The binder covers a surface of the DUF4170 domain-containing protein from Sphingomonas formed by one face of a helix, the loop and strand that follow it, and a loop nearer the N-terminus. It is a nanobody (VHH) of 120 residues that reaches this surface with all three CDR loops and part of its framework. Nothing here is measured in a laboratory: both the structures and the effect of each change are computed predictions.

Target sequence: MSKLHLVFGGRVTDPQGLDFEDLKAIDFVGVYPDFASAKDAWRSASQKSIDDAEMKYVVVHLHRLLEEQDL

Starting nanobody: QVQLQESGGGLVQPGGSLRLSCAASGSIFSDNFMGWYRQTPGNQRELVATIFTDGTTDYADSLKGRFTISRENAENTVYLQMNSLKPEDTAIYYCKYWDAYPSPGDDHYWGQGTQVTVSS

Structure prediction before any mutation:
């Protein structure tokens, strides 16, 4: 069973929140078939941006969205 | 949910040393970053040091040689050894934890901060 994962990030307006500063400037890293590959992409993006305390990258479990909506 | 507990800050004379600690608890993933950022009044938080679970470290260029980051993965605790402290190191030092799992509204990814004051 394919389990899609999305990796994206951007600058947030509050270092303790997830409200992105500019939704048109989101860094769309990619969609991955498993958590291991998504995690590797997340680590790489996070490491390249450690100098900016406001940059946040996340992994989203896209496969769970379809299950919850009972399409 | 991740909670961070910082300790070890305080007042120290120039040339002195401090060791900061930060323990993470809650839903800890096996692969994560932990680290320290600092903030002075009127400025953004700046990188001090980070460490990934495999031991890979990164430091702000200006702080290399004086500050050393380390971690105990079994206790999810990160340490910052600060040597040869200068008045310009005076700041609030924030512990940061982050991993691949999204956690909206996460005050738990940042500690509450610990004051370090270097003054004669």
């Amino acid at each position: 069973m394919s389990k899609l994962h999305l990796v994206f990030g951007g600058r947030v307006t509050d270092p303790q929140g997830l409200d992105f500063e500019d939704l048109k400037a989101i860094d769309f890293v990619g969609v991955y078939p498993d958590f291991a590959s998504a995690k590797d992409a997340w680590r790489s993006a996070s490491q390249k941006s450690i100098d900016d305390a406001e940059m946040k990258y996340v992994v989203v479990h896209l496969h769970r969205l379809l299950e919850e909506q009972d399409l | 949910q991740v909670q961070l507990q910082e300790s070890g800050g305080g007042l120290v004379q120039p040339g002195g040393s401090l060791r900061l600690s930060c323990a993470a608890s809650g839903s800890i993933f096996s692969d994560n970053f932990m680290g320290w950022y600092r903030q002075t009044p009127g400025n953004q938080r700046e990188l001090v040091a980070t460490i990934f679970t495999d031991g890979t470290t990164d430091y702000a260029d200006s702080l290399k040689g004086r500050f050393t980051i380390s971690r105990e993965n079994a206790e999810n605790t990160v340490y910052l050894q600060m040597n040869s402290l200068k008045p310009e190191d005076t700041a609030i030092y924030y512990c940061k934890y982050w991993d691949a799992y999204p956690s909206p509204g996460d005050d738990h990814y940042w500690g509450q901060g610990t004051q370090v004051t270097v003054s004669s």

Residues are numbered sequentially along each chain, not by an antibody scheme. Each variant is made from, and compared with, the best design so far, called the reference. Changes are always in the binder, and only those that enter the reference are carried forward.

## Variant 1: position 100

The first change is A to I at position 100 in CDR3. The alanine rests against target F35, W42 and V59 and makes a backbone hydrogen bond with V59. Computed binding goes down, and no reliable pose emerges. A branched side chain is probably too bulky for this site.

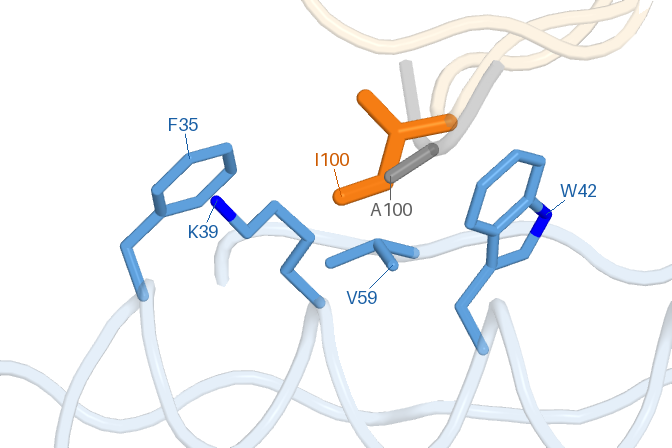
A to I at binder position 100 near target F35, K39, W42 and V59, with the old side chain gray, the new one orange and target residues blue. Only one of the repeated predictions is pictured each time, with dashes for its possible hydrogen bonds; the discussion ignores those that don't recur across predictions.

## Variant 2: position 104

Further along CDR3, P to Y at position 104 replaces a proline with no lasting target contact. The change is computed to be favorable, and the variant becomes the reference. The tyrosine has no stable partner either, but binder G105 gains a backbone hydrogen bond with target G17, while binder A100 loses its contacts with target V59. Removing the rigid proline may let the loop settle differently.

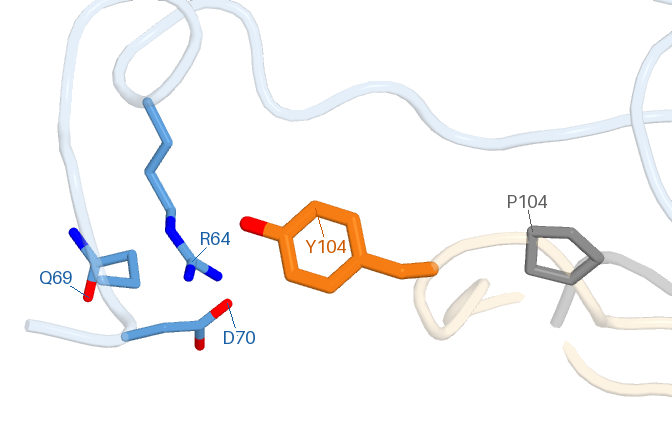
P to Y at position 104 with target R64, Q69 and D70, the earlier binder superimposed on the new pose.

## Variant 3: position 31

In CDR1, D to S at position 31 replaces an aspartate that lies against target K39 and forms a salt bridge with it. Computed binding goes down sharply, and the complex cannot be placed with confidence. The likely cause is the loss of negative charge beside the lysine.

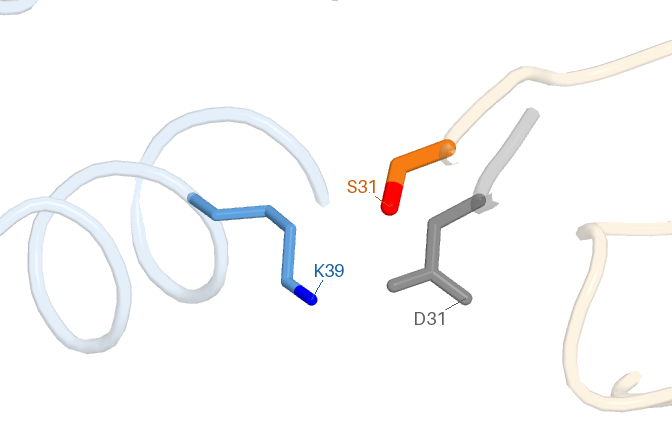
D to S at position 31 beside target K39.

## Variant 4: positions 29 and 99

This variant combines F to M at position 29 in CDR1 with D to G at position 99 in CDR3. The phenylalanine lies against target F35, and the aspartate grazes target W42. Computed binding goes up, so both changes enter the reference. M29 keeps no regular contact, G99 still only grazes W42, and the bond from binder G105 to target G17 disappears. The contacts do not explain the gain.

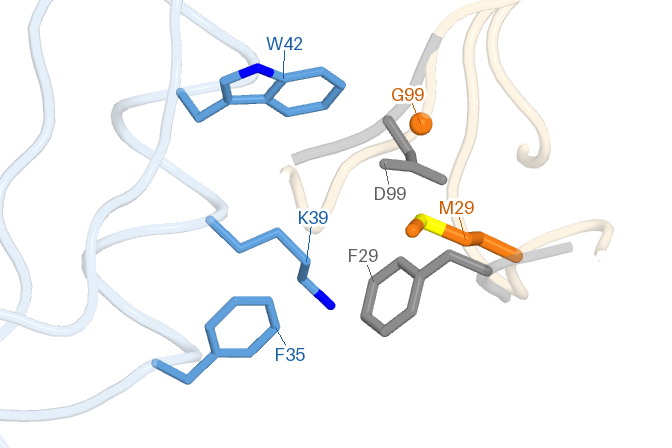
F to M at position 29 and D to G at position 99, with target F35, K39 and W42.

## Variant 5: positions 31 and 109

D to P at position 31 replaces the salt-bridge partner of target K39, while Y to N at position 109 alters a CDR3 residue that brushes target Q16. The pair is computed to be strongly unfavorable. P31 touches target F35 and K39 but carries no charge. N109 still brushes Q16, though binder H108 loses its backbone hydrogen bond to that residue. The missing acid is a plausible cause, but the changes are not separated.

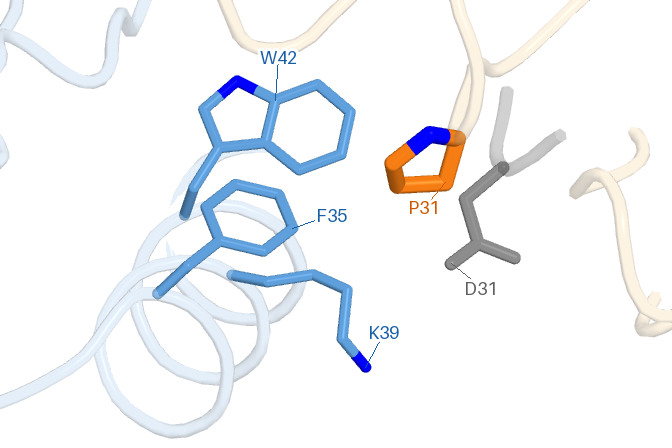
D to P at position 31 with target F35, K39 and W42.

## Variant 6: positions 31 and 99

Here D to V at position 31, opposite target K39, accompanies G to W at position 99, where the glycine lightly touches target W42. Computed binding goes down steeply, leaving no dependable pose. Either the lost charge or the crowding of two tryptophans could be responsible.

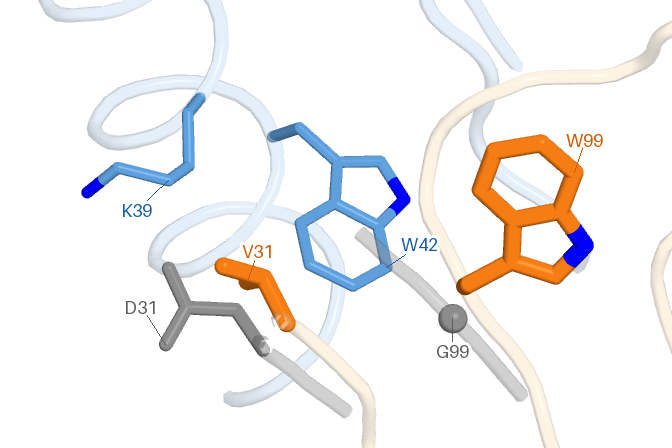
D to V at position 31 and G to W at position 99, with target K39 and W42.

## Variant 7: positions 54 and 105

The changes are D to Q at position 54 in CDR2 and G to E at position 105 in CDR3. The aspartate forms a salt bridge with target R43, whereas the glycine has no persistent partner. The result is computed to be very unfavorable. Neither new residue holds a contact, and binder F52 leaves target W42. Losing the charge pair probably loosens CDR2 from the helix, although replacing the flexible glycine may also contribute.

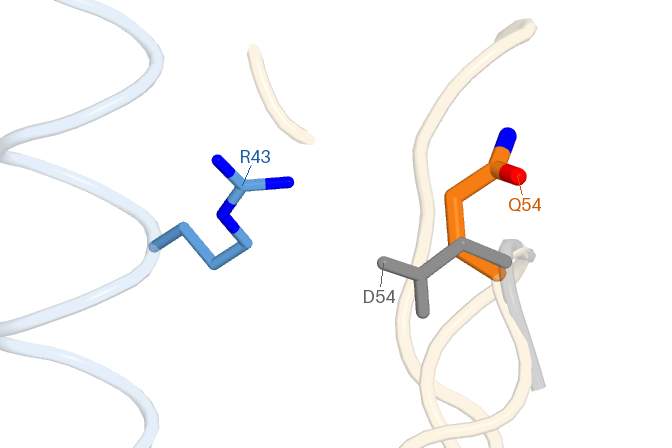
D to Q at position 54 beside target R43.

## Variant 8: positions 31 and 106

Two aspartates become aromatic: D to F at position 31 and D to Y at position 106. The first pairs with target K39; the second, in CDR3, touches target Q16 and hydrogen bonds to the backbone of target G17. Computed binding goes down by a wide margin, and the pose is uncertain. Large uncharged rings probably substitute poorly at one or both polar sites.

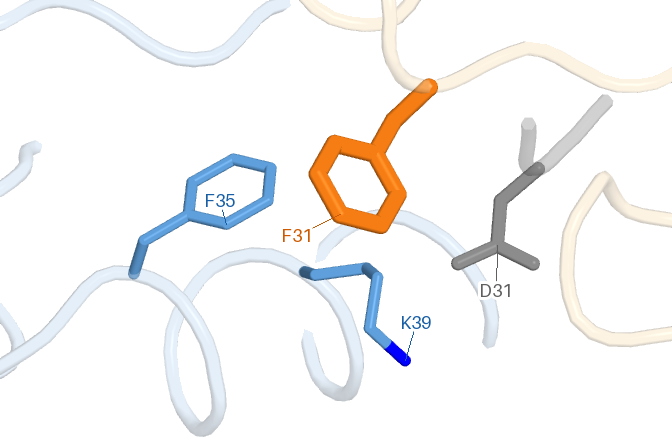
D to F at position 31 with target F35 and K39.

## Variant 9: positions 58 and 99

D to N at position 58 changes a CDR2 residue resting on target I50, and G to K at position 99 adds a long side chain at the edge of target W42. Together they are computed to be highly unfavorable. N58 only skims target Q47 and I50, and K99 only skims W42. Both changes make the binder more positive, which may suit a helix bearing K39 and R43 poorly.

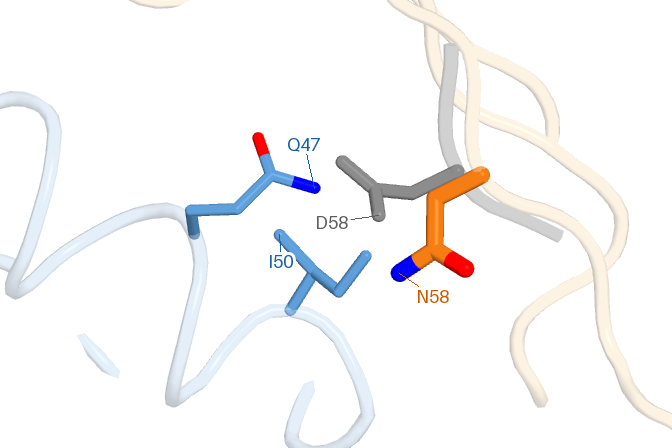
D to N at position 58 with target Q47 and I50.

## Variant 10: positions 106 and 108

Within CDR3, D to G at position 106 is paired with H to P at position 108. The aspartate contacts target Q16 and G17; the histidine lies against target P15 and K56 and makes a backbone hydrogen bond to Q16. Computed binding goes down. Both new residues retain only a faint contact with Q16. Glycine has no side chain and proline no backbone NH, which plausibly explains the lost hydrogen bonds.

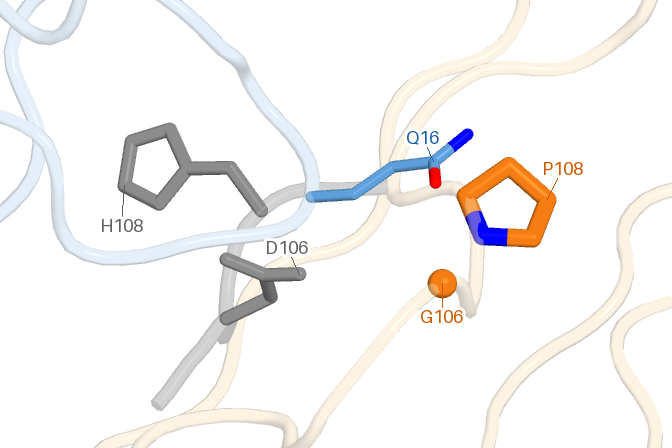
H to P at position 108 and D to G at position 106 near target Q16, the earlier binder superimposed on the new pose.

## Variant 11: positions 33 and 100

F to W at position 33 enlarges a CDR1 residue lying across target W42, R43, S46 and Q47, and A to L at position 100 enlarges one touching W42. The combination is computed to be markedly unfavorable. W33 additionally reaches target I50, and L100 adds target F35, K39 and V59. Binder W98 gains I50, but binder L47 loses it and binder F52 loses W42. The extra bulk seems to displace neighbors, consistent with the result for isoleucine at position 100.

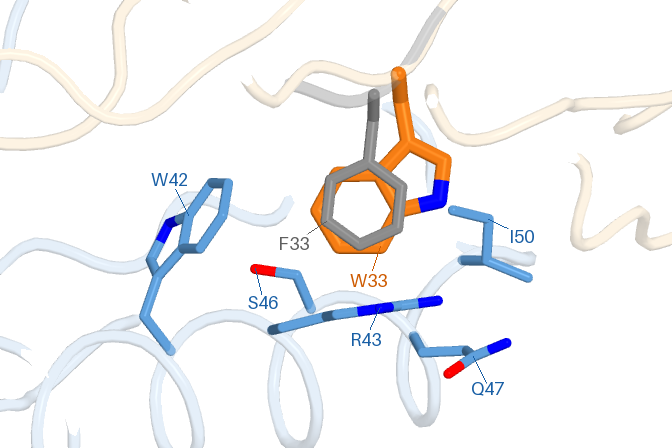
F to W at position 33 with target W42, R43, S46, Q47 and I50.

## Variant 12: position 58

D to Y at position 58 replaces the aspartate that rests on target I50. Computed binding is essentially unchanged, and the reference stays. The tyrosine also rests on I50, so this position appears not to need a charge. That points toward K99 as the likelier problem in variant 9, without proving it.

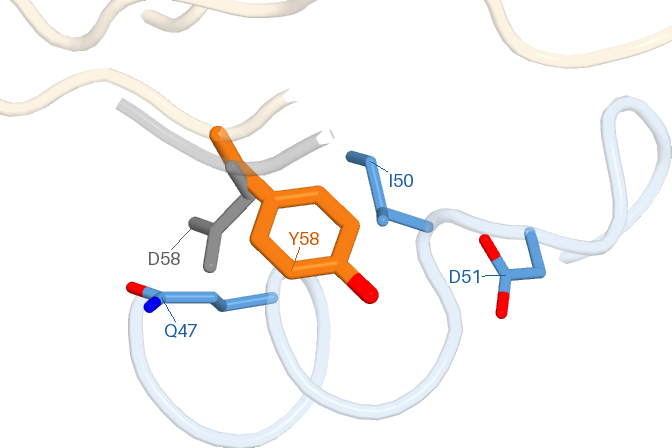
D to Y at position 58 with target Q47, I50 and D51.

## Variant 13: positions 33 and 108

F to L at position 33 shrinks the residue spanning target W42, R43, S46 and Q47. H to D at position 108 alters the one contacting target P15, Q16 and K56. The pair is computed to be favorable and is carried into the reference.

L33 touches only Q47, while D108 keeps the backbone bond to Q16 and lies against K56. Binder G99 gains a backbone hydrogen bond to W42, and binder Y104 gains a hydrogen bond to target H61. Binder F52 leaves W42, and binder D31 trades its packing and salt bridge with target K39 for a backbone hydrogen bond. The smaller leucine may let the binder reseat, and the new acid may complement K56, but neither change is tested alone.

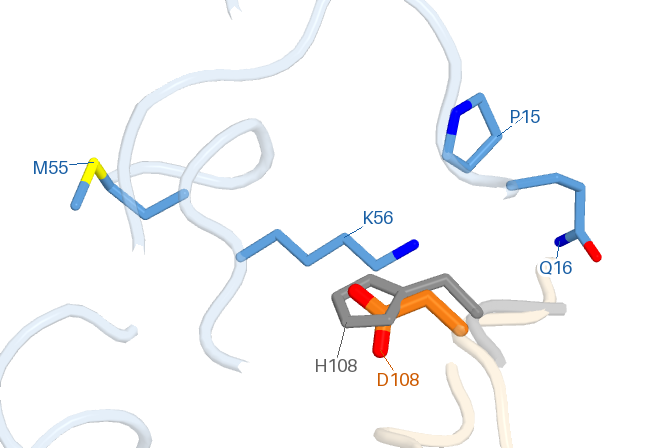
H to D at position 108 with target P15, Q16, M55 and K56.

## Variant 14: positions 31 and 107

D to K at position 31 reverses the charge of the residue bonded to target K39. D to N at position 107 neutralizes a CDR3 residue that touches target Q16, hydrogen bonds to the backbone of target G17 and forms a salt bridge with target K56. Computed binding goes down. K31 has no lasting contact, N107 hydrogen bonds to Q16 and K56, and binder D108 takes over the salt bridge. Repulsion from K39 and reduced charge near K56 could both contribute.

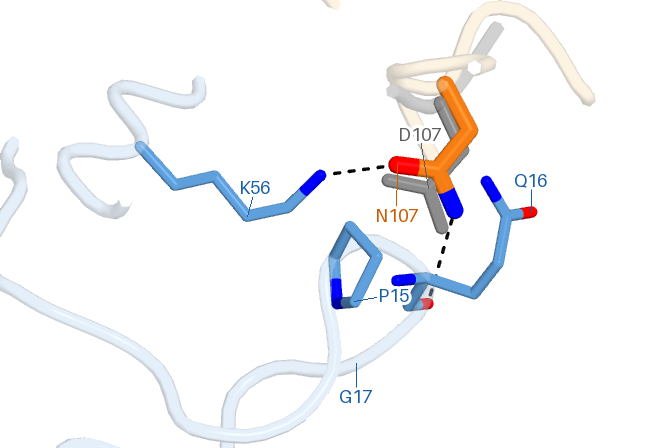
D to N at position 107 with target P15, Q16, G17 and K56.

## Variant 15: position 31

D to E at position 31 lengthens the residue that makes a backbone hydrogen bond to target K39. The change is computed to be neutral and is not retained. E31 keeps that bond. Glutamate is the only replacement here that preserves the charge and the only one tolerated, suggesting that an acid helps even without a direct salt bridge.

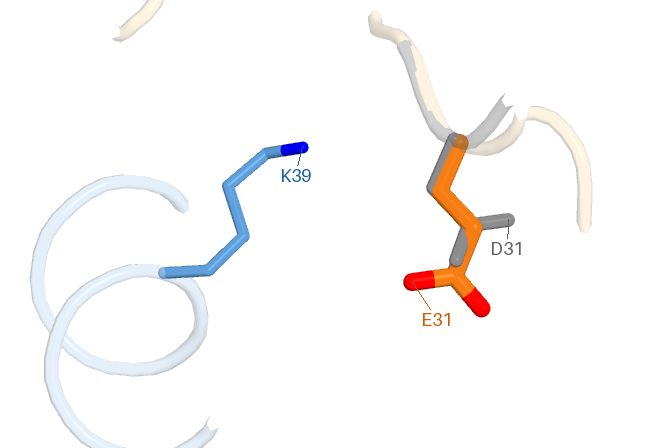
D to E at position 31 beside target K39.

## Variant 16: positions 52 and 101

F to Y at position 52 adds a hydroxyl to the CDR2 ring lying on target R43, and Y to F at position 101 removes one from the CDR3 ring against target F35 and V59. Computed binding stays about level, leaving the reference in place. Both rings keep their partners, and F101 also reaches target V60 and H61. The rings probably matter more than the hydroxyls.

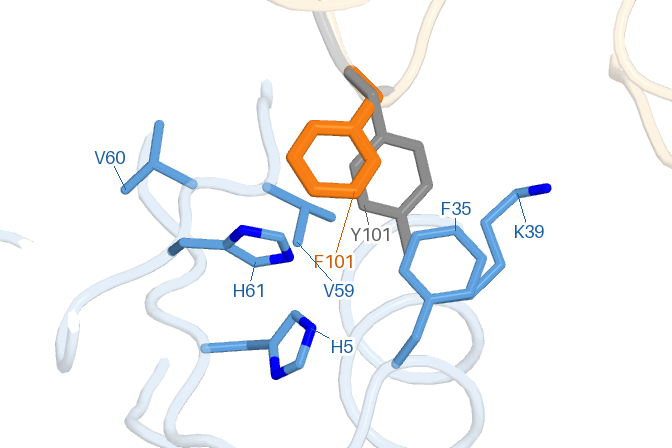
Y to F at position 101 with target H5, F35, K39, V59, V60 and H61.

## Variant 17: positions 99 and 104

G to P at position 99 replaces the glycine whose backbone bonds to target W42. Y to S at position 104 shortens a residue that now lies against target H61 and hydrogen bonds to both H61 and target R64. Computed binding goes down severely, with no credible pose. Proline may distort the backbone at W42, and serine is probably too short to reach the tyrosine's partners.

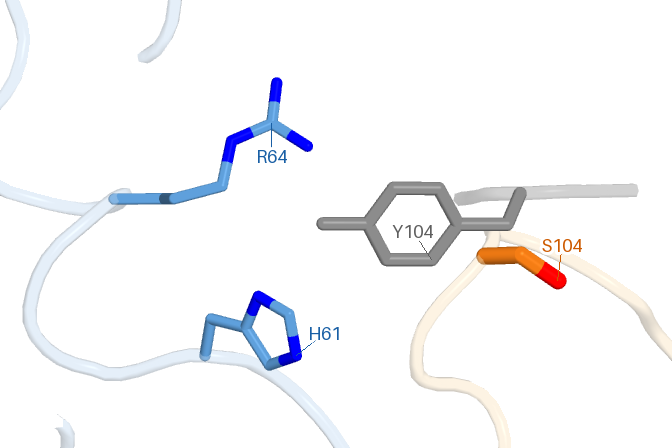
Y to S at position 104 with target H61 and R64, the variant superimposed on the earlier design's pose.

## Variant 18: positions 33 and 104

L to F at position 33, beside target Q47, and Y to P at position 104, beside target H61 and R64, restore two starting residues. This is computed to be unfavorable. F33 again spans target W42, R43, S46 and Q47. Binder D31 exchanges its backbone bond to target K39 for the earlier packing and salt bridge, and binder Y101 gains a hydrogen bond to H61. However, P104 holds no contact, and binder G99 loses its bond to W42. The CDR3 losses appear to outweigh the recovered contacts.

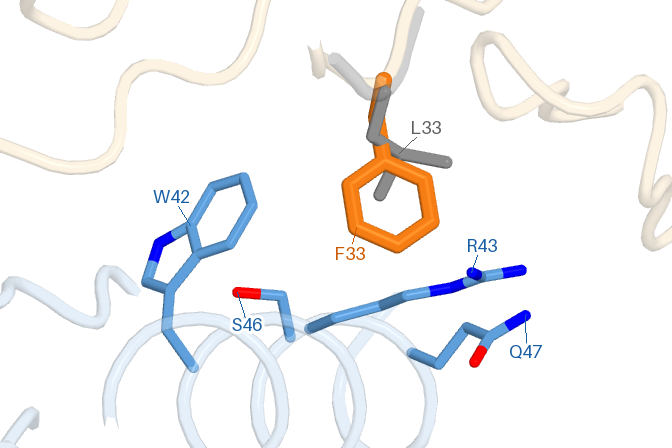
L to F at position 33 with target W42, R43, S46 and Q47.

## What the predictions favor

The best design overall is variant 13, which carries M29, L33, G99, Y104 and D108. Its computed binding is far above that of the starting nanobody, and its interface is predicted with confidence.

Final nanobody: QVQLQESGGGLVQPGGSLRLSCAASGSIMSDNLMGWYRQTPGNQRELVATIFTDGTTDYADSLKGRFTISRENAENTVYLQMNSLKPEDTAIYYCKYWGAYPSYGDDDYWGQGTQVTVSS

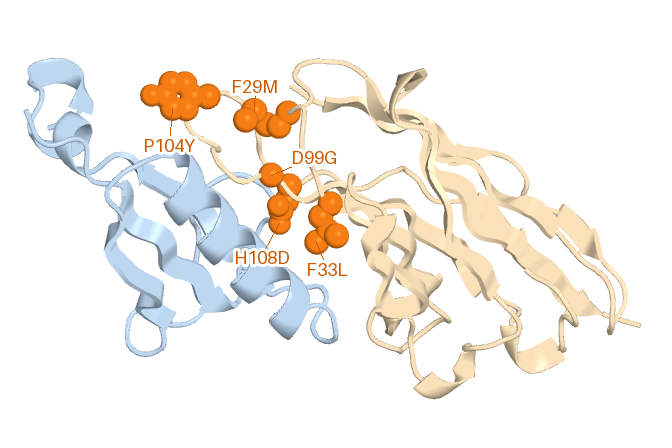
The final complex, with the target pale blue, the binder pale orange and side chains that differ from the start as orange spheres.

The predictions favor acidic binder residues facing the target's positive charges: D or E at position 31 near K39, D54 against R43, and D107 and D108 near K56, where they also hydrogen bond to the target loop at Q16 and G17. Around target W42 and V59 they favor small residues, G99 and A100, whose backbones bond to the target. Aromatic rings suit binder position 52 on target R43, position 101 on target F35 and V59, and position 104, where tyrosine reaches target H61 and R64. Leucine suffices at position 33, and position 58 accepts aspartate or tyrosine. Framework residues Y37, L47 and W110, never varied, cover target I50, A53 and P15.

The changes to avoid, several of them tested only in pairs, are removing the acids at positions 31, 54, 106 and 107, enlarging positions 33, 99 or 100, and placing proline at 99, 104 or 108. On this surface, the predictions favor matched charges and a closely fitting CDR3 backbone over added side-chain bulk.